# A two-helix minibinder against a phosphomevalonate dehydratase small subunit-like domain

The starting design was a 65-residue minibinder that laid two helices against its target, a phosphomevalonate dehydratase small subunit-like domain-containing protein from the Bacteroidota/Chlorobiota group.

Target sequence: MKNFNVRKIVRGNVSGEAVVLPGSFSFLGDVDMNTSEIISADSPEKGNFIKDKILIYKDTKGSSGGMVVLMTMAKKGIAPKAIATVKPVDYNLAEGAILTKVPFVCEPDGDILNEIKTGDFVYFNSDEGIISVD

Starting binder: MKEHKRKLKVLERISKPLIEMIIRAGDSETRKKLVAELKAIADVMEDVYFPLFAEIKEERRRRRR

Folding the sequences together gives this model.
Amino acid sequence: MKNFNVRKIVRGNVSGEAVVLPGSFSFLGDVDMNTSEIISADSPEKGNFIKDKILIYKDTKGSSGGMVVLMTMAKKGIAPKAIATVKPVDYNLAEGAILTKVPFVCEPDGDILNEIKTGDFVYFNSDEGIISVD
Amino acid sequence: MKEHKRKLKVLERISKPLIEMIIRAGDSETRKKLVAELKAIADVMEDVYFPLFAEIKEERRRRRR
């Protein structure tokens, strides 16, 4: 089991299947907020769904529109189960995650994007600031 | 468009220290009060964004035709 120490933004303990994106992600531009489908043409995960997934990516791009999309998805019951980003906290995403209680961490202490693959089962312990993968 | 962007910048600026306080809050009662204040700001931000969402969706539909 591999552990990563992370910075806690929104607490919560969950586990589930990872969806890993190698670069930036925009809730406003890269996902269909009515289905949770990744629709960005240049995404290696185009066609995958982020509903109930542990979503892991580099950094959040865009403005406060992403907060509104996350809130809309949560109201529809199709938000990610949890979110981890490599780069420091995006405050618009943090706002949405706080208001929807989606567990959110950032700044892992290892190369999480290369050591976790889409489909891996991930243990997300944001209360302790740890992400684990087998 | 320029006015909406300016409103969003102001709302984002006043939200940031509140978000930081929520992240750092050690007790749940303090956090609940701070989250309620954040929710009020977020409701205003949503109202600014709703017209923009409609325009973005309509533009995407037109590009597909």

The binder's first helix ran past the target's S64, Y91, E95, I98 and I9. Its second crossed the target's helical residues I98, L99, M67, V68 and K75, and reached the loops at S64 and L28. All structures and binding effects here are model predictions, and experiments might show otherwise.

Each trial was built on the reference, meaning the best design up to that point, and compared with it. Substituted residues always belong to the binder, and the partners they touch belong to the target.

## Along the two helices

Trial 1 made E20F/L38K/M45Q. E20 had hydrogen-bonded to the target's Y91, L38 had packed against E95, I98 and L99, and M45 had rested on M67. The predicted interaction with the target suffered greatly, and no reliable binding arrangement emerged. Placing a charged lysine against I98 and L99 was a plausible cause, since burying a charge is costly, but the effects of the substitutions could not be separated.

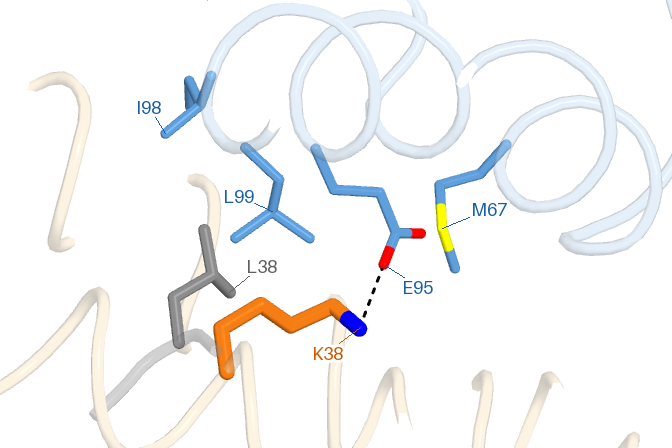
L38K beside the target's M67, E95, I98 and L99, with the old side chain gray, the new one orange and target residues blue. Here and below, any dashes link polar atoms that lie close in one sampled model; only those that persist from model to model count as bonds in the text.

Trial 2 made E12L/E46A/Y49S. E12 had hydrogen-bonded to the target's S64, and E46 had touched V68 and formed a salt bridge with K75. Y49 had hydrogen-bonded to the S63–G65 loop while covering V68. The combination was expected to leave affinity about intact, and the reference stayed. A46 and S49 only grazed the target, but L12 reached Y91 and N92, and the binder's E20 paired with the target's R7. Either the lost polar bonds were worth little or the new contacts made up for them.

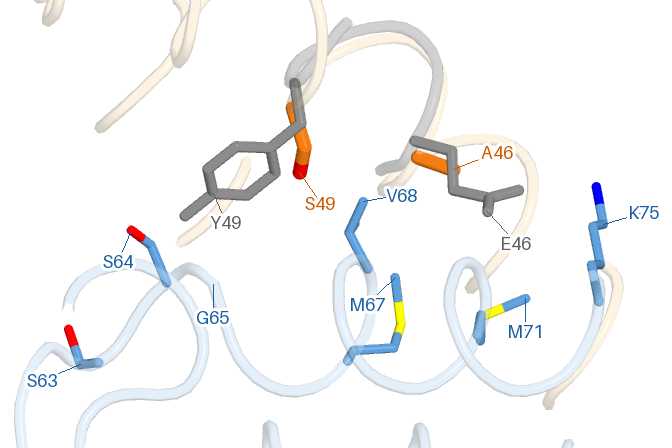
Y49S and E46A with the target's S63–G65 loop, M67, V68 and K75.

Trial 3 made E12N/I22M/F53V. E12 had bonded to the target's S64, I22 had packed against I98, and F53 had covered L28 and V68. The modelled complex seemed more loosely bound. N12 hydrogen-bonded to S64 and N92, and M22 stayed on I98, but the smaller V53 no longer reached V68. The binder's L38 and K39 also left L99, so poorer hydrophobic packing may have outweighed the new polar bond.

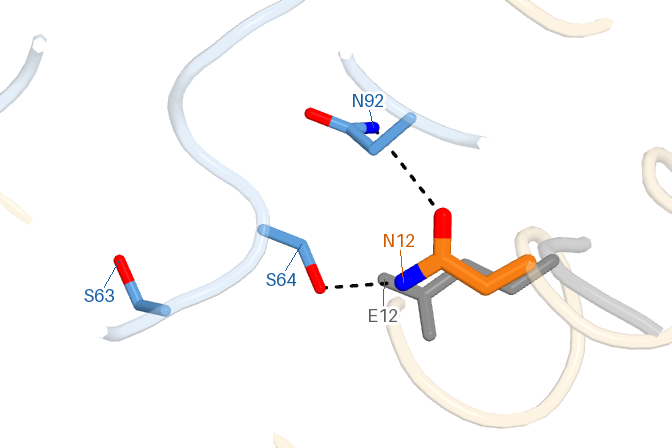
E12N near the target's S63, S64 and N92.

Trial 4 made L8F/I22R/F50Y. L8 and F50 had only brushed the target's S64 and V68, respectively, while I22 had lain on I98. Carrying these substitutions, the binder was predicted to attach far less firmly. F8 gained packing on S64 and V68, Y50 skimmed T72, and R22 remained against I98, but the binder's L38 lost both I98 and L99. An arginine beside that nonpolar patch may have disturbed it, although no trial tested this alone.

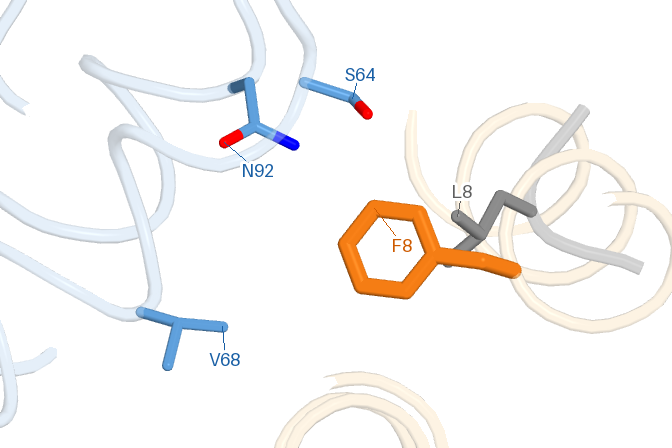
L8F with the target's S64, V68 and N92.

Trial 5 made E12L/E20K/V35I. The glutamates had hydrogen-bonded to the target's S64 and Y91, respectively, and V35 had lain at the fringe of I98 and L99. The computed interaction suffered badly. L12 packed on S64 and N92, K20 on Y91 and I35 on I98, while the second helix lost contacts with the target's L99, M67 and V68. The bulkier I35 may have levered that helix outward, but its share of the effect was uncertain.

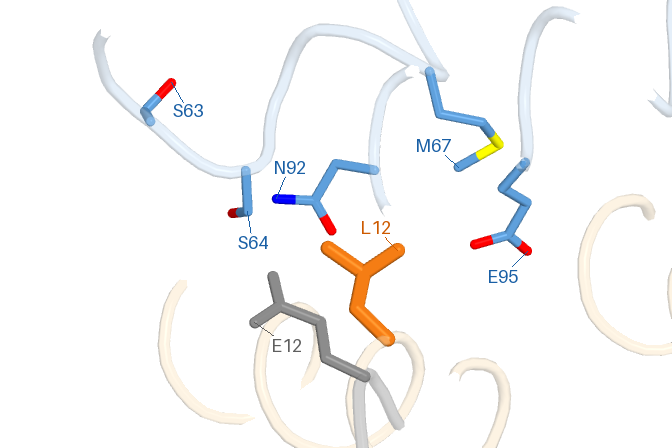
E12L among the target's S63, S64, M67, N92 and E95.

## The S64 loop and the flanking surfaces

Trial 6 made Y49M alone, replacing the tyrosine that had hydrogen-bonded to the target's S63–G65 loop and packed on V68. The substitution was expected to leave affinity essentially unchanged, and it was not kept. M49 made none of those hydrogen bonds but still covered G65 and V68. A flexible nonpolar side chain apparently served about as well, which suggested that the bonds added little.

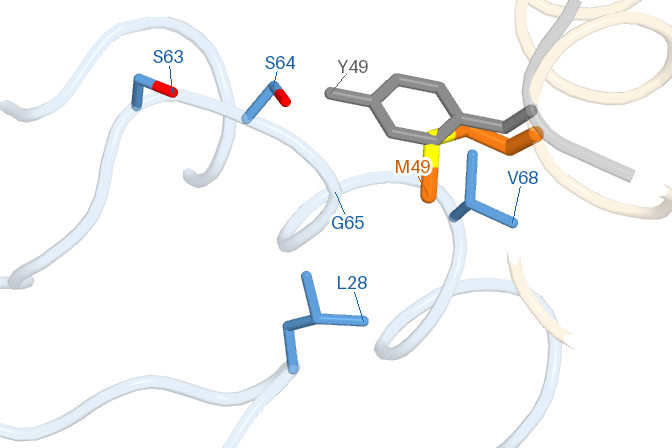
Y49M beside the target's L28, S63–G65 loop and V68.

Trial 7 made I19R/E46I/F53I. I19 had packed against the target's Y91 and E95, E46 had met V68 and K75, and F53 had spanned L28 and V68. The modelled complex seemed much more loosely bound, with no dependable placement of the binder. A long, charged arginine may have fitted poorly where the compact I19 had sat, though the other substitutions could also have contributed.

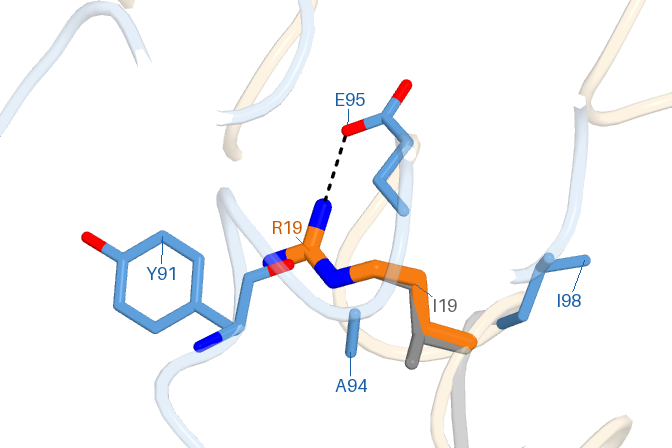
I19R with the target's Y91, A94, E95 and I98.

Trial 8 made F53L, exchanging the aromatic ring that had rested on the target's L28 and V68. The binder was predicted to attach with about equal firmness, so the reference stood. L53 kept L28 and met M33 in place of V68, while the binder's M45 gained packing on E95 and Y49 lost hydrogen bonds to the loop. This nonpolar corner of the target seemed not to require an aromatic partner.

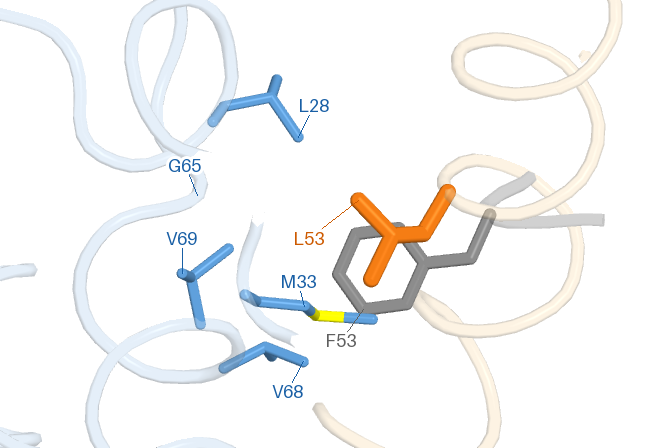
F53L near the target's L28, M33, G65, V68 and V69.

Trial 9 made K16Y/V35I/A42N. K16 had lain against the target's Y91, V35 had brushed I98 and L99, and A42 had sat on M67. The predicted interaction suffered. The binder shifted, with Y16 on Y91, I35 on I98 and N42 now on L99, and its M45 lost M67. Its E20 paired with the target's R7, but its R24 also approached that like charge. The larger, polar asparagine may have lacked room, although I35 was again a possible contributor.

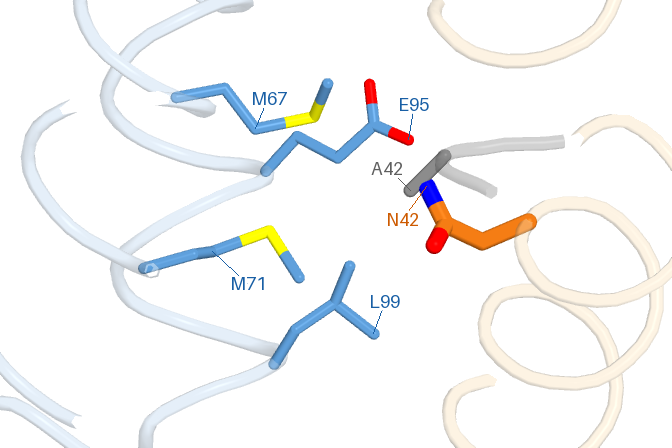
A42N with the target's M67, M71, E95 and L99.

Trial 10 made Y49K, again replacing the tyrosine that had lain over the target's S63–G65 loop and V68. The lysine was expected to lower affinity. K49 only grazed M67, and the binder's A42, E46 and F53 lost their packing on M67, V68 and L28, respectively. Because methionine had been tolerated here, as had serine in a combination, the charge was a likelier cause than the missing ring.

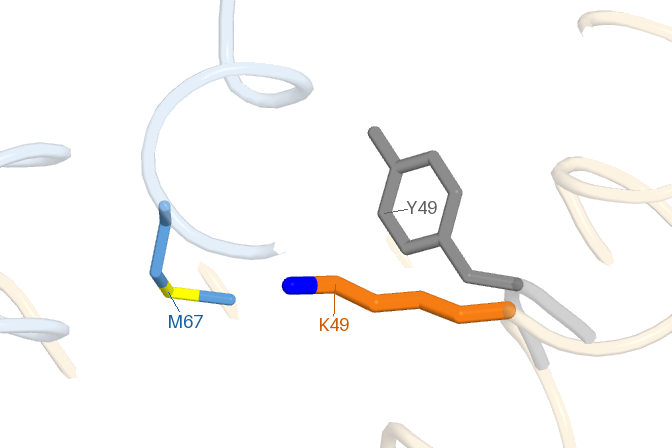
Y49K beside the target's M67, with the old binder laid onto the new pose.

Trial 11 made L8F/L38P/Y49E. L8 had skimmed the target's S64, L38 had nestled against E95, I98 and L99, and Y49 had covered the S64 loop and V68. The complex seemed far more loosely bound in the prediction, which gave no trustworthy arrangement. Proline at 38 could have both distorted the helix and removed leucine's packing, while glutamate again put a charge at 49. Either might have been enough.

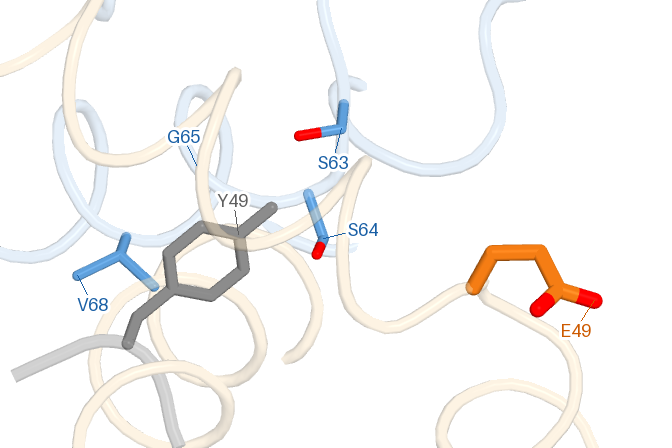
Y49E with the target's S63–G65 loop and V68, the variant laid onto the earlier design's pose.

## The rim and the hydrophobic patches

Trial 12 made R60K near the end of the second helix, where the arginine had lightly touched the target's L28 and G29. The binder was predicted to attach just about as firmly, and the substitution was not carried forward. K60 made similarly faint contact with S26, L28 and G29. Keeping the charge at such a peripheral position probably changed little that mattered.

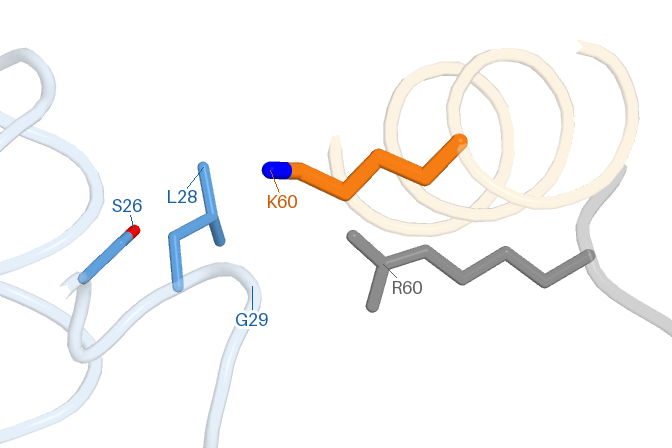
R60K near the target's S26, L28 and G29, with the old binder laid onto the new pose.

Trial 13 made I23K/L38V/F53M. I23 had packed on the target's strand residue I9, L38 on E95, I98 and L99, and F53 on L28 and V68. The computed interaction suffered severely, and the binder found no convincing position. Lysine offered I9 a charged partner, and valine was shorter than leucine and less suited to a helix. Several hydrophobic contacts may therefore have weakened at once.

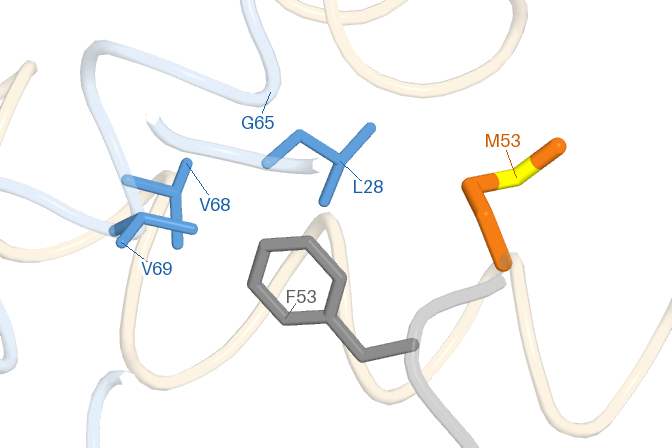
F53M with the target's L28, G65, V68 and V69, the variant laid onto the earlier design's pose.

Trial 14 made E12M, removing the glutamate that had touched and hydrogen-bonded to the target's S64. This was expected to leave affinity roughly intact, and the reference remained. M12 turned to Y91 and N92, as leucine had in trial 2. The binder's I19 gained I98, while E46 left V68 and Y49 lost some loop bonds. These gains and losses appeared to balance.

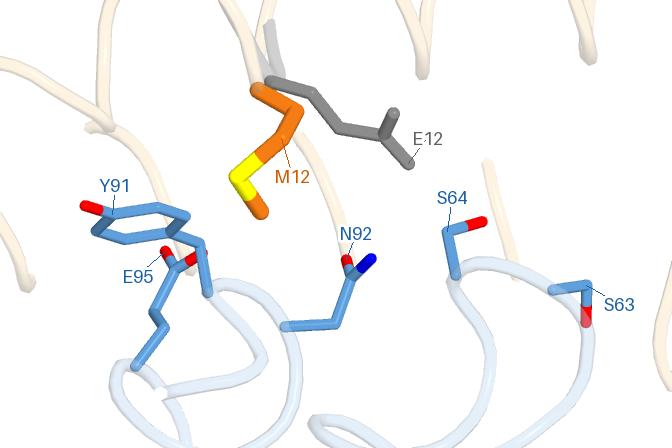
E12M among the target's S63, S64, Y91, N92 and E95.

## The helix faces near K75 and E95

Trial 15 made E46P, replacing the glutamate that had packed on the target's V68 and paired with K75. The modelled complex seemed far more loosely bound. P46 made no lasting contact, and the binder's K39 and A42 lost L99 and M67. Alanine had also removed the salt bridge in trial 2 without an overall penalty, so the likelier cause was the backbone: proline lacks the amide hydrogen that a helix needs at this point.

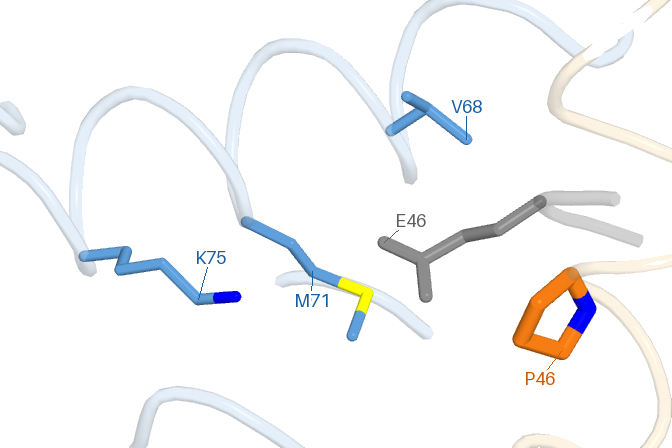
E46P with the target's V68, M71 and K75.

Trial 16 made S15A in the first helix, where the serine had only brushed the target's E95. The binder was predicted to attach more firmly, and this variant became the reference. A15 touched E95 just as lightly, and the binder's Y49 lost a hydrogen bond to the backbone of S64, so the contacts did not explain the gain. Alanine favors helices more than serine does and may have steadied the binder.

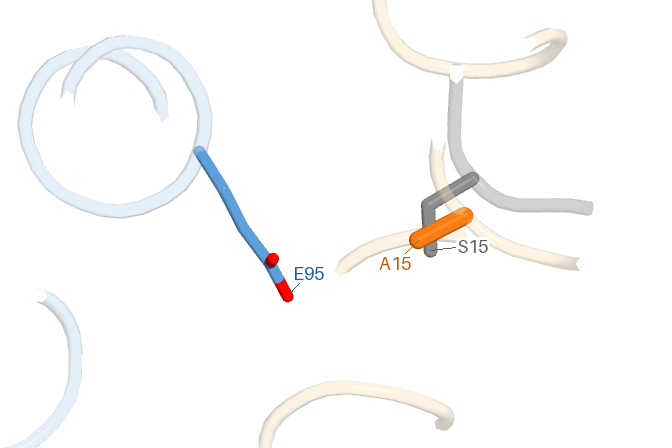
S15A beside the target's E95.

Trial 17 added E20K/M45Q/P51E to the S15A reference. E20 had hydrogen-bonded to the target's Y91, M45 had packed on M67 and E95, and P51 had made no steady contact. The predicted interaction benefited, and the substitutions were kept. K20 lay against Y91, Q45 retained M67 while hydrogen-bonding to E95, and E51 stayed clear of the target. Glutamine may have suited this partly polar site, and removing a proline may have regularized the second helix. Neither was isolated, and M45Q and E20K had each appeared in a much poorer combination, in trials 1 and 5.

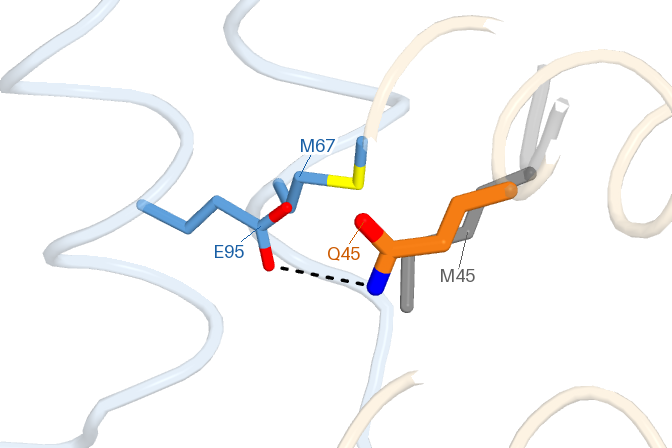
M45Q with the target's M67 and E95.

## What the target wants from a binder

The best design overall carried S15A/E20K/M45Q/P51E. It had a confidently modelled interface and was predicted to bind far better than the start.

Final binder: MKEHKRKLKVLERIAKPLIKMIIRAGDSETRKKLVAELKAIADVQEDVYFELFAEIKEERRRRRR

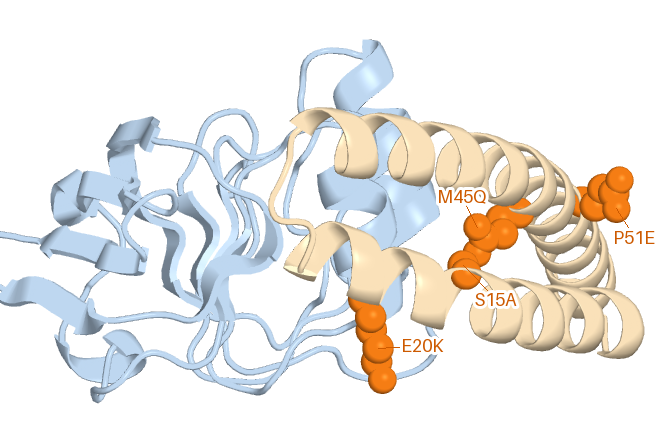
The whole final complex, with the target pale blue, the binder pale orange and the side chains that differ from the start as orange spheres.

The predictions favored keeping nonpolar binder side chains on the target's exposed patches: I19 on Y91 and E95, I22 on I98, I23 on I9, and especially L38 on I98 and L99. Replacements at these positions always accompanied poorer results, though only in combinations. Farther along, the target's G65, V68 and L28 were well served by sizable uncharged residues, namely tyrosine or methionine at binder position 49 and phenylalanine or leucine at 53.

Polar contacts seemed more negotiable. In the final binder, Q45 bonded to the target's E95, E46 paired with K75 and Y49 bonded to N92, yet earlier bonds to the S64 loop had been lost without a predicted cost. Positions 12 and 60 also tolerated change.

The predictions argued against lysine at 49 and proline at 46, and more tentatively against charges on the hydrophobic patches or extra bulk at 35 and 42. They favored helix-forming residues, such as alanine at 15, even where these scarcely met the target.